Q: A valine on a short helix sits among the residues that this nanobody is modelled to cover on its target, a bacterial PaaR repeat-containing protein.

The target is: MPPAARIGDKISHLATGVTPGPPTGTIGPPGGQALPPGTPGGPLLGVSSVLIGGKPAAVVGTVCVCEKPPQHAVLLLTNRIVPAVPPPLRRVLIGGHQAARRGDATTCKAVVSTGATTVLIGG

The starting nanobody is: QVQLVESGGGLVQAGGSLRLSCAASGRGFIILSMGWFRQAPGKEREFVAAISMSSGYTYYADSVKGRFTISRDNAKNTVYLQMNSLKPEDTAVYYCAAVALAEDDPYYNPDIYWGQGTQVTVSS

A model of the two together, with the target as the first chain:
Amino acid sequence: MPPAARIGDKISHLATGVTPGPPTGTIGPPGGQALPPGTPGGPLLGVSSVLIGGKPAAVVGTVCVCEKPPQHAVLLLTNRIVPAVPPPLRRVLIGGHQAARRGDATTCKAVVSTGATTVLIGG
Amino acid sequence: QVQLVESGGGLVQAGGSLRLSCAASGRGFIILSMGWFRQAPGKEREFVAAISMSSGYTYYADSVKGRFTISRDNAKNTVYLQMNSLKPEDTAVYYCAAVALAEDDPYYNPDIYWGQGTQVTVSS
């Protein structure tokens, strides 16, 4: 069962084979910037009412920033943790959204490469 | 496919200003965000600025914050880069990029499309 992901956890592109390479980005908004006034909340900034190791839980739909390769920065709010393929039958929900965990993919095809080792997510 | 047309490049003296434009077109695509990259001779292409077309959320490289402003015109699928306080190190080919999603895409697989580039030269 992989560790739960939080705002601030790292994402990595796969290096050789299926092994994650060095971190290429972070779960959370680019540069920690506030969203424009009136921007819908939802899962985009994680679920701040649930802290895992002192950090807000990340879920499917939470934004990621990716800096390597640099062109992934243009994805902005479209780079997000995506649902697993095939869809999990029994992933726990946080704030009504599937909990994110290490190994989950992002829109830019990175994977979540860190997490809270004390909280394991099945599914 | 999505096509991007840049304009507004040229020669300008240090301390001057220049405004780049990039218009996106492509039937059957939704433009999600657009941005600018630059590449100086002998260097790798680097990120400059980007904007979300729907929300107006912007992000800037540290090297241009406070000097460059990205803006959008959704009616024209166009973005602008206002470049102020230009320095010789800003000299590069500037490339427009767009993140676009096919309207019939069942899996939310946006892709990145590129313009041909426009030269900006800042003389001292």

What are the comparisons based on?

A: Structures and outcomes alike are computed, not measured. Each step is compared with the template, the best design so far. Numbering is sequential along each chain, with no antibody scheme, and that valine is target V74. Replacements are always in the binder.

Q: What's the binding outcome of S52Y/Y59F?

A: A large predicted reduction. In CDR2, S52 grazes target L76, while Y59 rests against target P30, G31 and L76. The variant cannot be placed reliably, and either added bulk or the lost hydroxyl at 59 could be responsible.

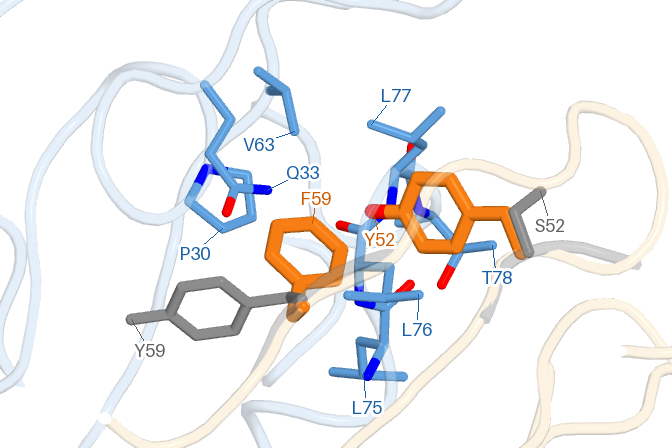
S52Y/Y59F near target P30, Q33 and L75 to T78, with old side chains gray, new ones orange and target residues blue. Here and below, any dashes link polar atoms that lie close in one sampled model; the text goes by what most predictions agree on, which may be fewer bonds.

Q: What does L32F/I51L do to affinity?

A: It sharply reduces predicted affinity. L32 in CDR1 lies against target T78, and I51 in CDR2 skims target L76. No dependable pose emerges, so the cause stays open.

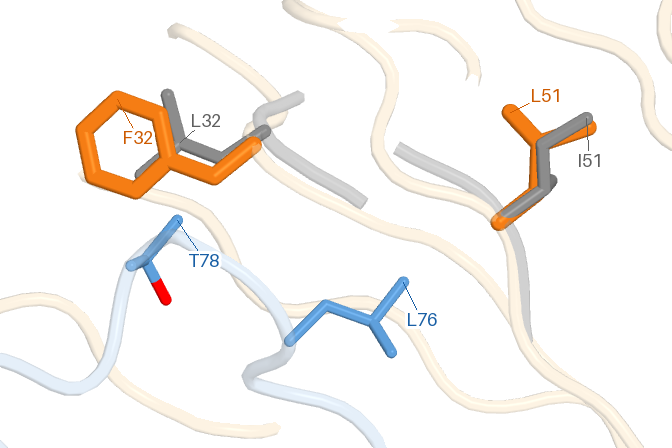
L32F/I51L beside target L76 and T78.

Q: Following N109D/D111E, how does the binder compare with the template?

A: It is predicted to bind better, and becomes the template. In CDR3, N109 hardly reaches target K109, whereas negatively charged D109 forms a salt bridge with it. That probably explains the gain, since position 111 has no steady contact, though neither replacement is isolated. Binder Y59 also picks up target Q33, while binder Y57 loses its hydrogen bond to the target P30 backbone.

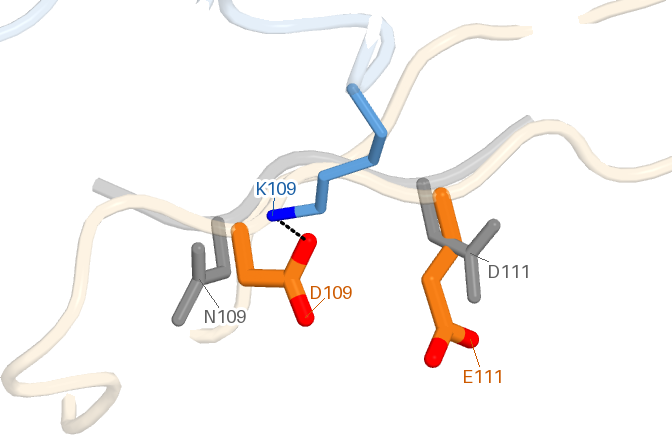
N109D/D111E with target K109.

Q: What's the outcome of S33Y?

A: A large reduction in predicted binding. S33 in CDR1 hydrogen-bonds to the backbone of target V74. Tyrosine yields no reliable pose, perhaps because its ring holds the hydroxyl too far out.

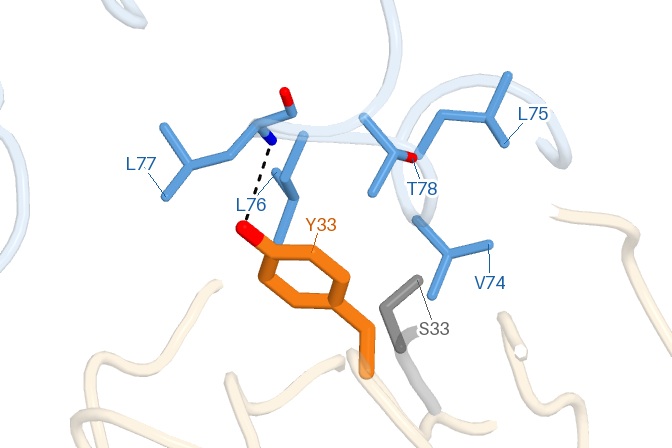
S33Y beside target V74 to T78.

Q: What does M34T/G35D do to affinity?

A: It greatly lowers modelled affinity. Both original CDR1 residues only brush target V74, and the variant's placement is uncertain. Burying a charge near that valine could be costly, but M34T may contribute too.

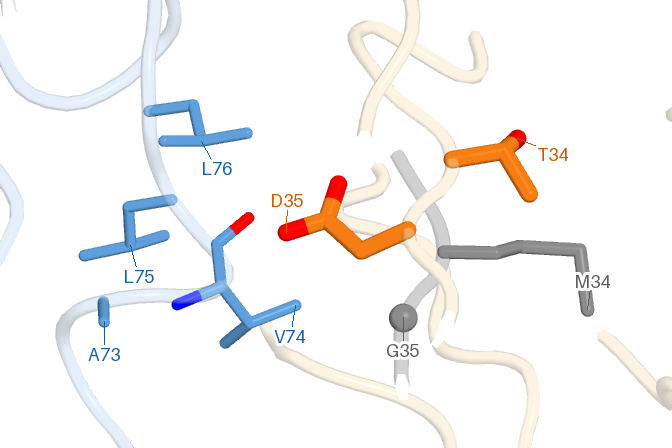
M34T/G35D near target A73 to L76.

Q: With I51L alone, how does the binder compare?

A: It is expected to bind worse. Either side chain just grazes target L76, and binder Y57 even regains its bond to the target P30 backbone. The contacts don't explain the loss.

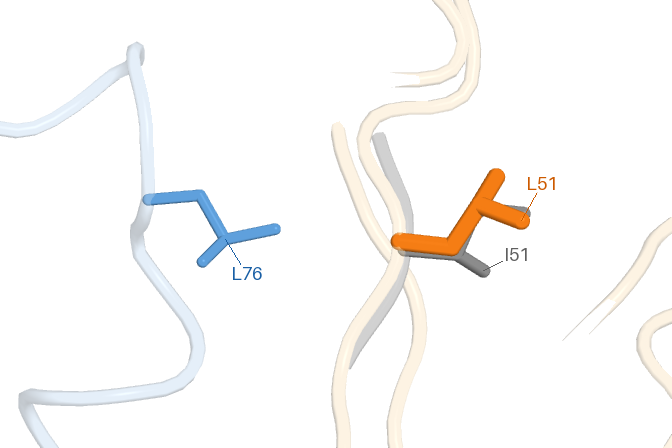
I51L with target L76.

Q: What's the binding outcome of S33L?

A: A steep predicted drop, with no trustworthy pose. Leucine lacks serine's hydroxyl for bonding to the target V74 backbone. Together with S33Y, this suggests that the position needs something small and polar.

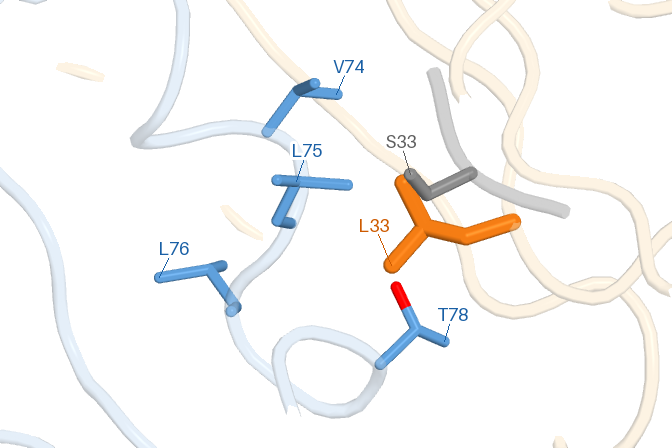
S33L near target V74, L75, L76 and T78.

Q: How does L32T/V99H affect affinity?

A: Predicted affinity falls heavily. In the template, L32 meets target T78, and V99 in CDR3 sits against target V74 and L75. The variant has no dependable placement. A larger, polar histidine may suit that hydrophobic patch poorly, though its effect can't be separated from L32T.

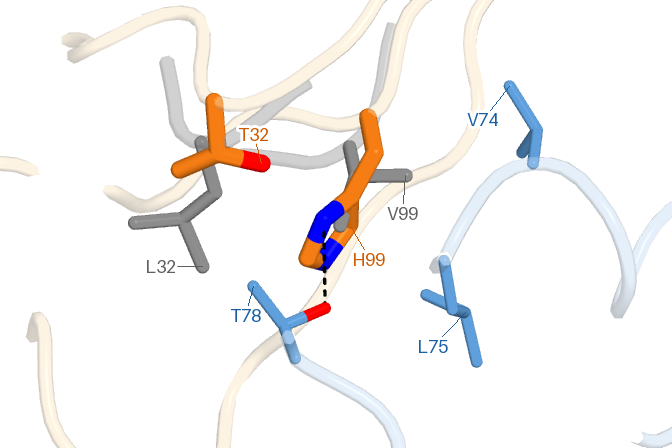
L32T/V99H with target V74, L75 and T78.

Q: Following Y57F, how does the binder compare with the template?

A: It binds better in the prediction, so F57 is carried forward. Y57 in CDR2 lies against target P30, Q33, L35, P36 and L77, and hydrogen-bonds to Q33. Phenylalanine gives up the bond, keeps those neighbours and adds target L76, although binder Y59 loses target G31 and Q33. This surface of prolines and leucines seems to prefer a nonpolar ring.

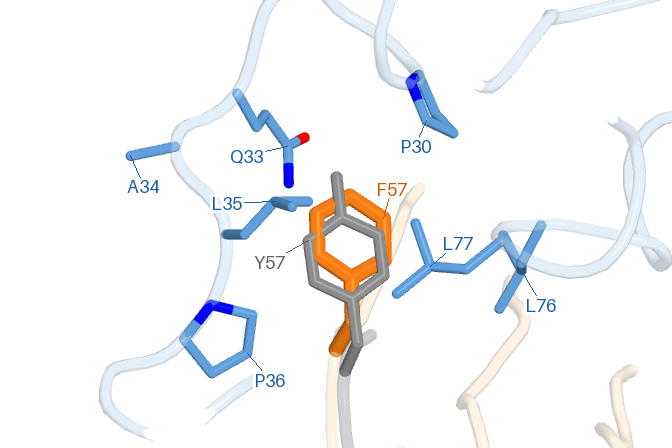
Y57F among target P30, Q33, L35, P36, L76 and L77.

Q: What's the outcome of F57S?

A: A large loss of predicted binding, leaving no reliable pose. Serine is presumably too small and polar to span the target surface from P30 and P36 across to L76 and L77.

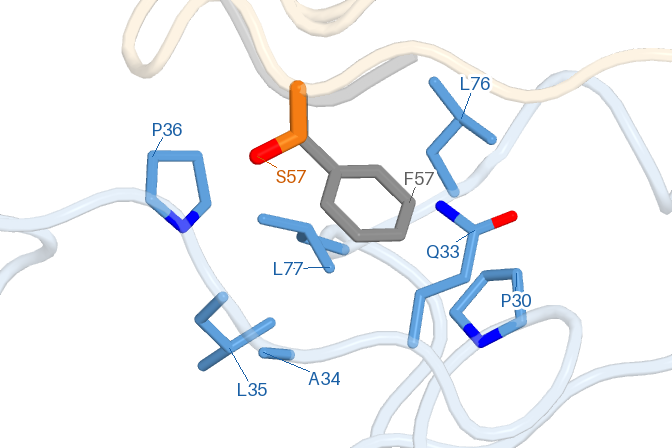
F57S among target P30, Q33, L35, P36, L76 and L77.

Q: What does V99I do to affinity?

A: It sharply reduces computed affinity. Valine already touches target V74 and L75, and the isoleucine variant cannot be positioned with confidence. There may be no room for even one more carbon.

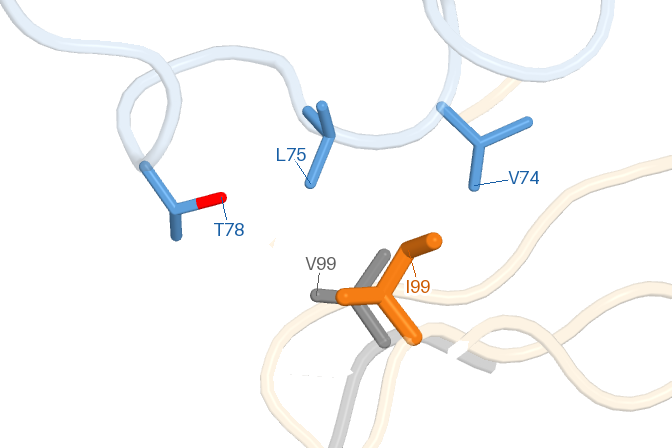
V99I beside target V74, L75 and T78.

Q: After S52D/V99A/E111D, how does the binder compare?

A: It is predicted to bind better, and all three enter the template. Where S52 skimmed target L76, D52 rests on target L77. A99 keeps target L75 but releases V74, and position 111 returns to aspartate, still without steady contact. Binder I112 gains target H72, and binder Y59 recovers target G31. A smaller residue at 99 may let CDR3 settle against the helix, but no single replacement can take the credit.

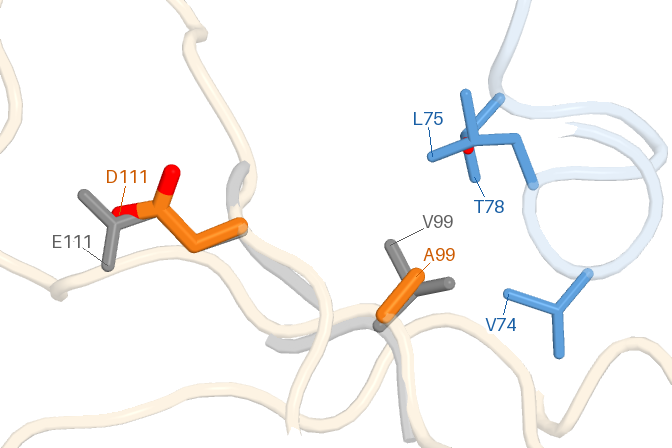
V99A/E111D with target V74, L75 and T78.

Q: What's the binding outcome of D52N?

A: A predicted reduction. Aspartate's contact with target L77 fades to glancing touches along L76 to T78. The side chains are similar in size, so charge may matter, though no salt bridge accounts for it.

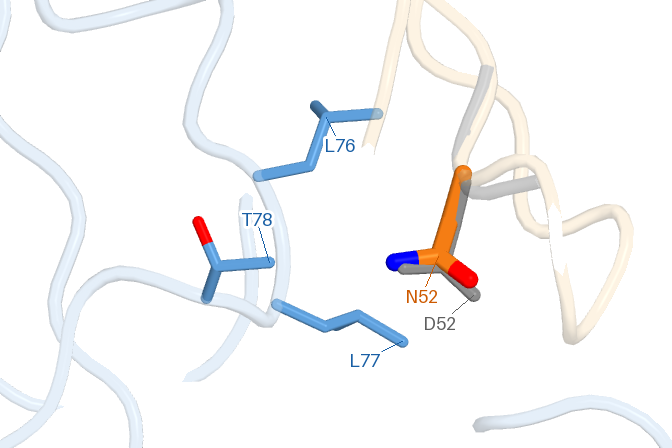
D52N beside target L76, L77 and T78.

Q: What does I51F/F57M/D109W do to affinity?

A: It greatly reduces predicted affinity. M57 keeps target P30, P36 and L77 but loses Q33, L35 and L76. W109 leans on target K109 without the salt bridge, F51 still only grazes target L76, and binder Y59 loses target G31. Removing the ring at 57 and the charge pair plausibly both hurt.

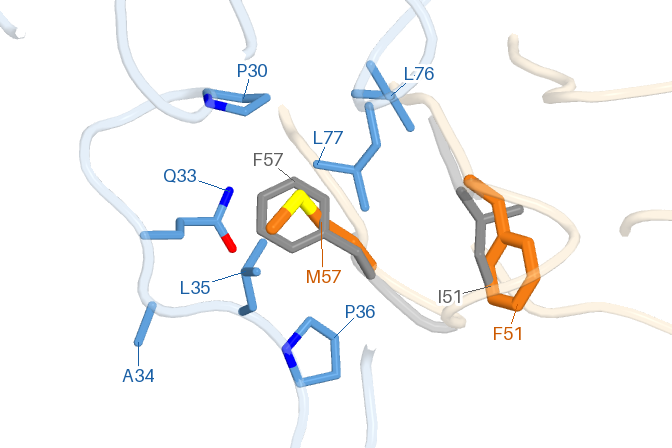
I51F/F57M near target P30, Q33, L35, P36, L76 and L77.

Q: Following L32K/A50N/I112L, how does the binder compare?

A: It is modelled to bind worse. K32 still meets target T78. In CDR2, N50 keeps target L76 but trades V74 for a hydrogen bond to the A73 backbone. In CDR3, L112 holds target V74 and L75 but loses Q71 and H72. Binder A99 and W114 gain target V74, which may not make up for the helix contacts lost.

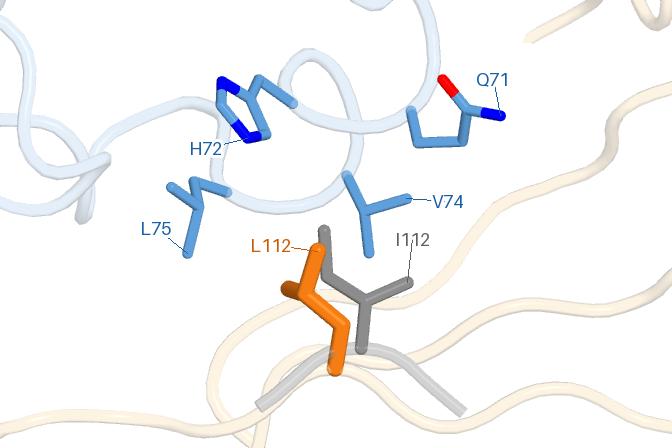
I112L beside target Q71, H72, V74 and L75.

Q: What's the outcome of A50H/S55R/Y59S?

A: A large predicted fall in binding. In the template's CDR2, A50 sits against target V74 and L76, S55 brushes target P36, T39 and L77, and Y59 covers target P30 and G31. With no reliable pose for the variant, crowding at 50 and a missing ring at 59 are only possible causes.

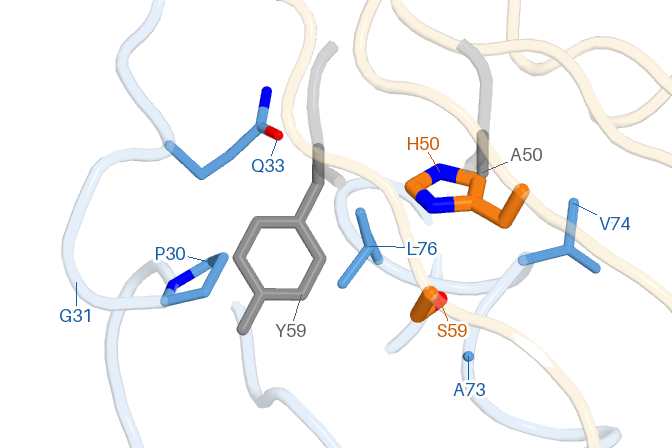
A50H/Y59S near target P30, G31, V74 and L76.

Q: What does I51M/A97T do to affinity?

A: It strongly lowers predicted affinity. Position 51 still skims target L76, and 97 in CDR3 still skims target V74. Elsewhere, binder F37 loses target V74 and binder A99 loses target L75, while binder Y108 gains target T107. The harm may be indirect, through a shifted fit on the helix.

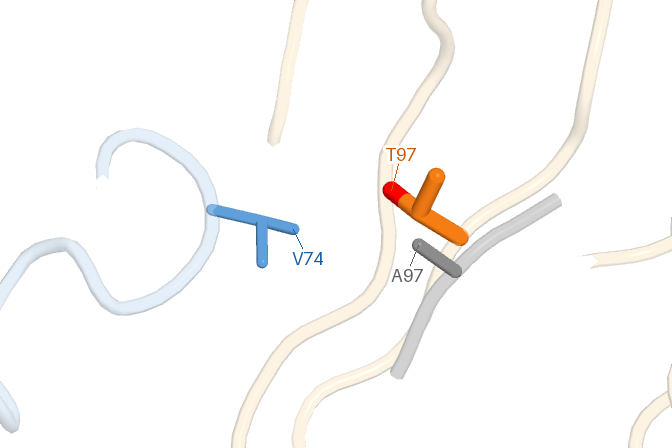
A97T with target V74.

Q: Which design comes out best overall?

A: The one carrying S52D/Y57F/V99A/N109D, which has a confidently modelled interface and is predicted to bind far better than the start.

Its sequence is: QVQLVESGGGLVQAGGSLRLSCAASGRGFIILSMGWFRQAPGKEREFVAAIDMSSGFTYYADSVKGRFTISRDNAKNTVYLQMNSLKPEDTAVYYCAAAALAEDDPYYDPDIYWGQGTQVTVSS

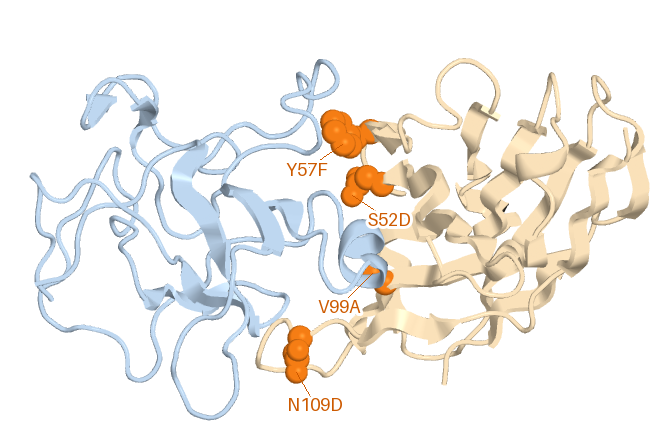
The whole final complex, with the target pale blue, the binder pale orange and side chains that differ from the start as orange spheres.

Q: So what does this target want from a binder?

A: The predictions favor a close, largely hydrophobic fit around the target's V74 helix, supplied by binder framework residues F37, F47 and W114, with I112 in CDR3. Small binder residues suit the spots alongside: S33 for its hydrogen bond to the target backbone, and alanines at 50 and 99.

They also favor phenylalanine at binder 57 against the target's prolines and leucines, with Y59 nearby, aspartate over asparagine at 52, and probably an acid at 109 facing target K109. They argue against bulk at 33 or 99, removing the ring at 57, and replacing I51, even though it scarcely meets the target.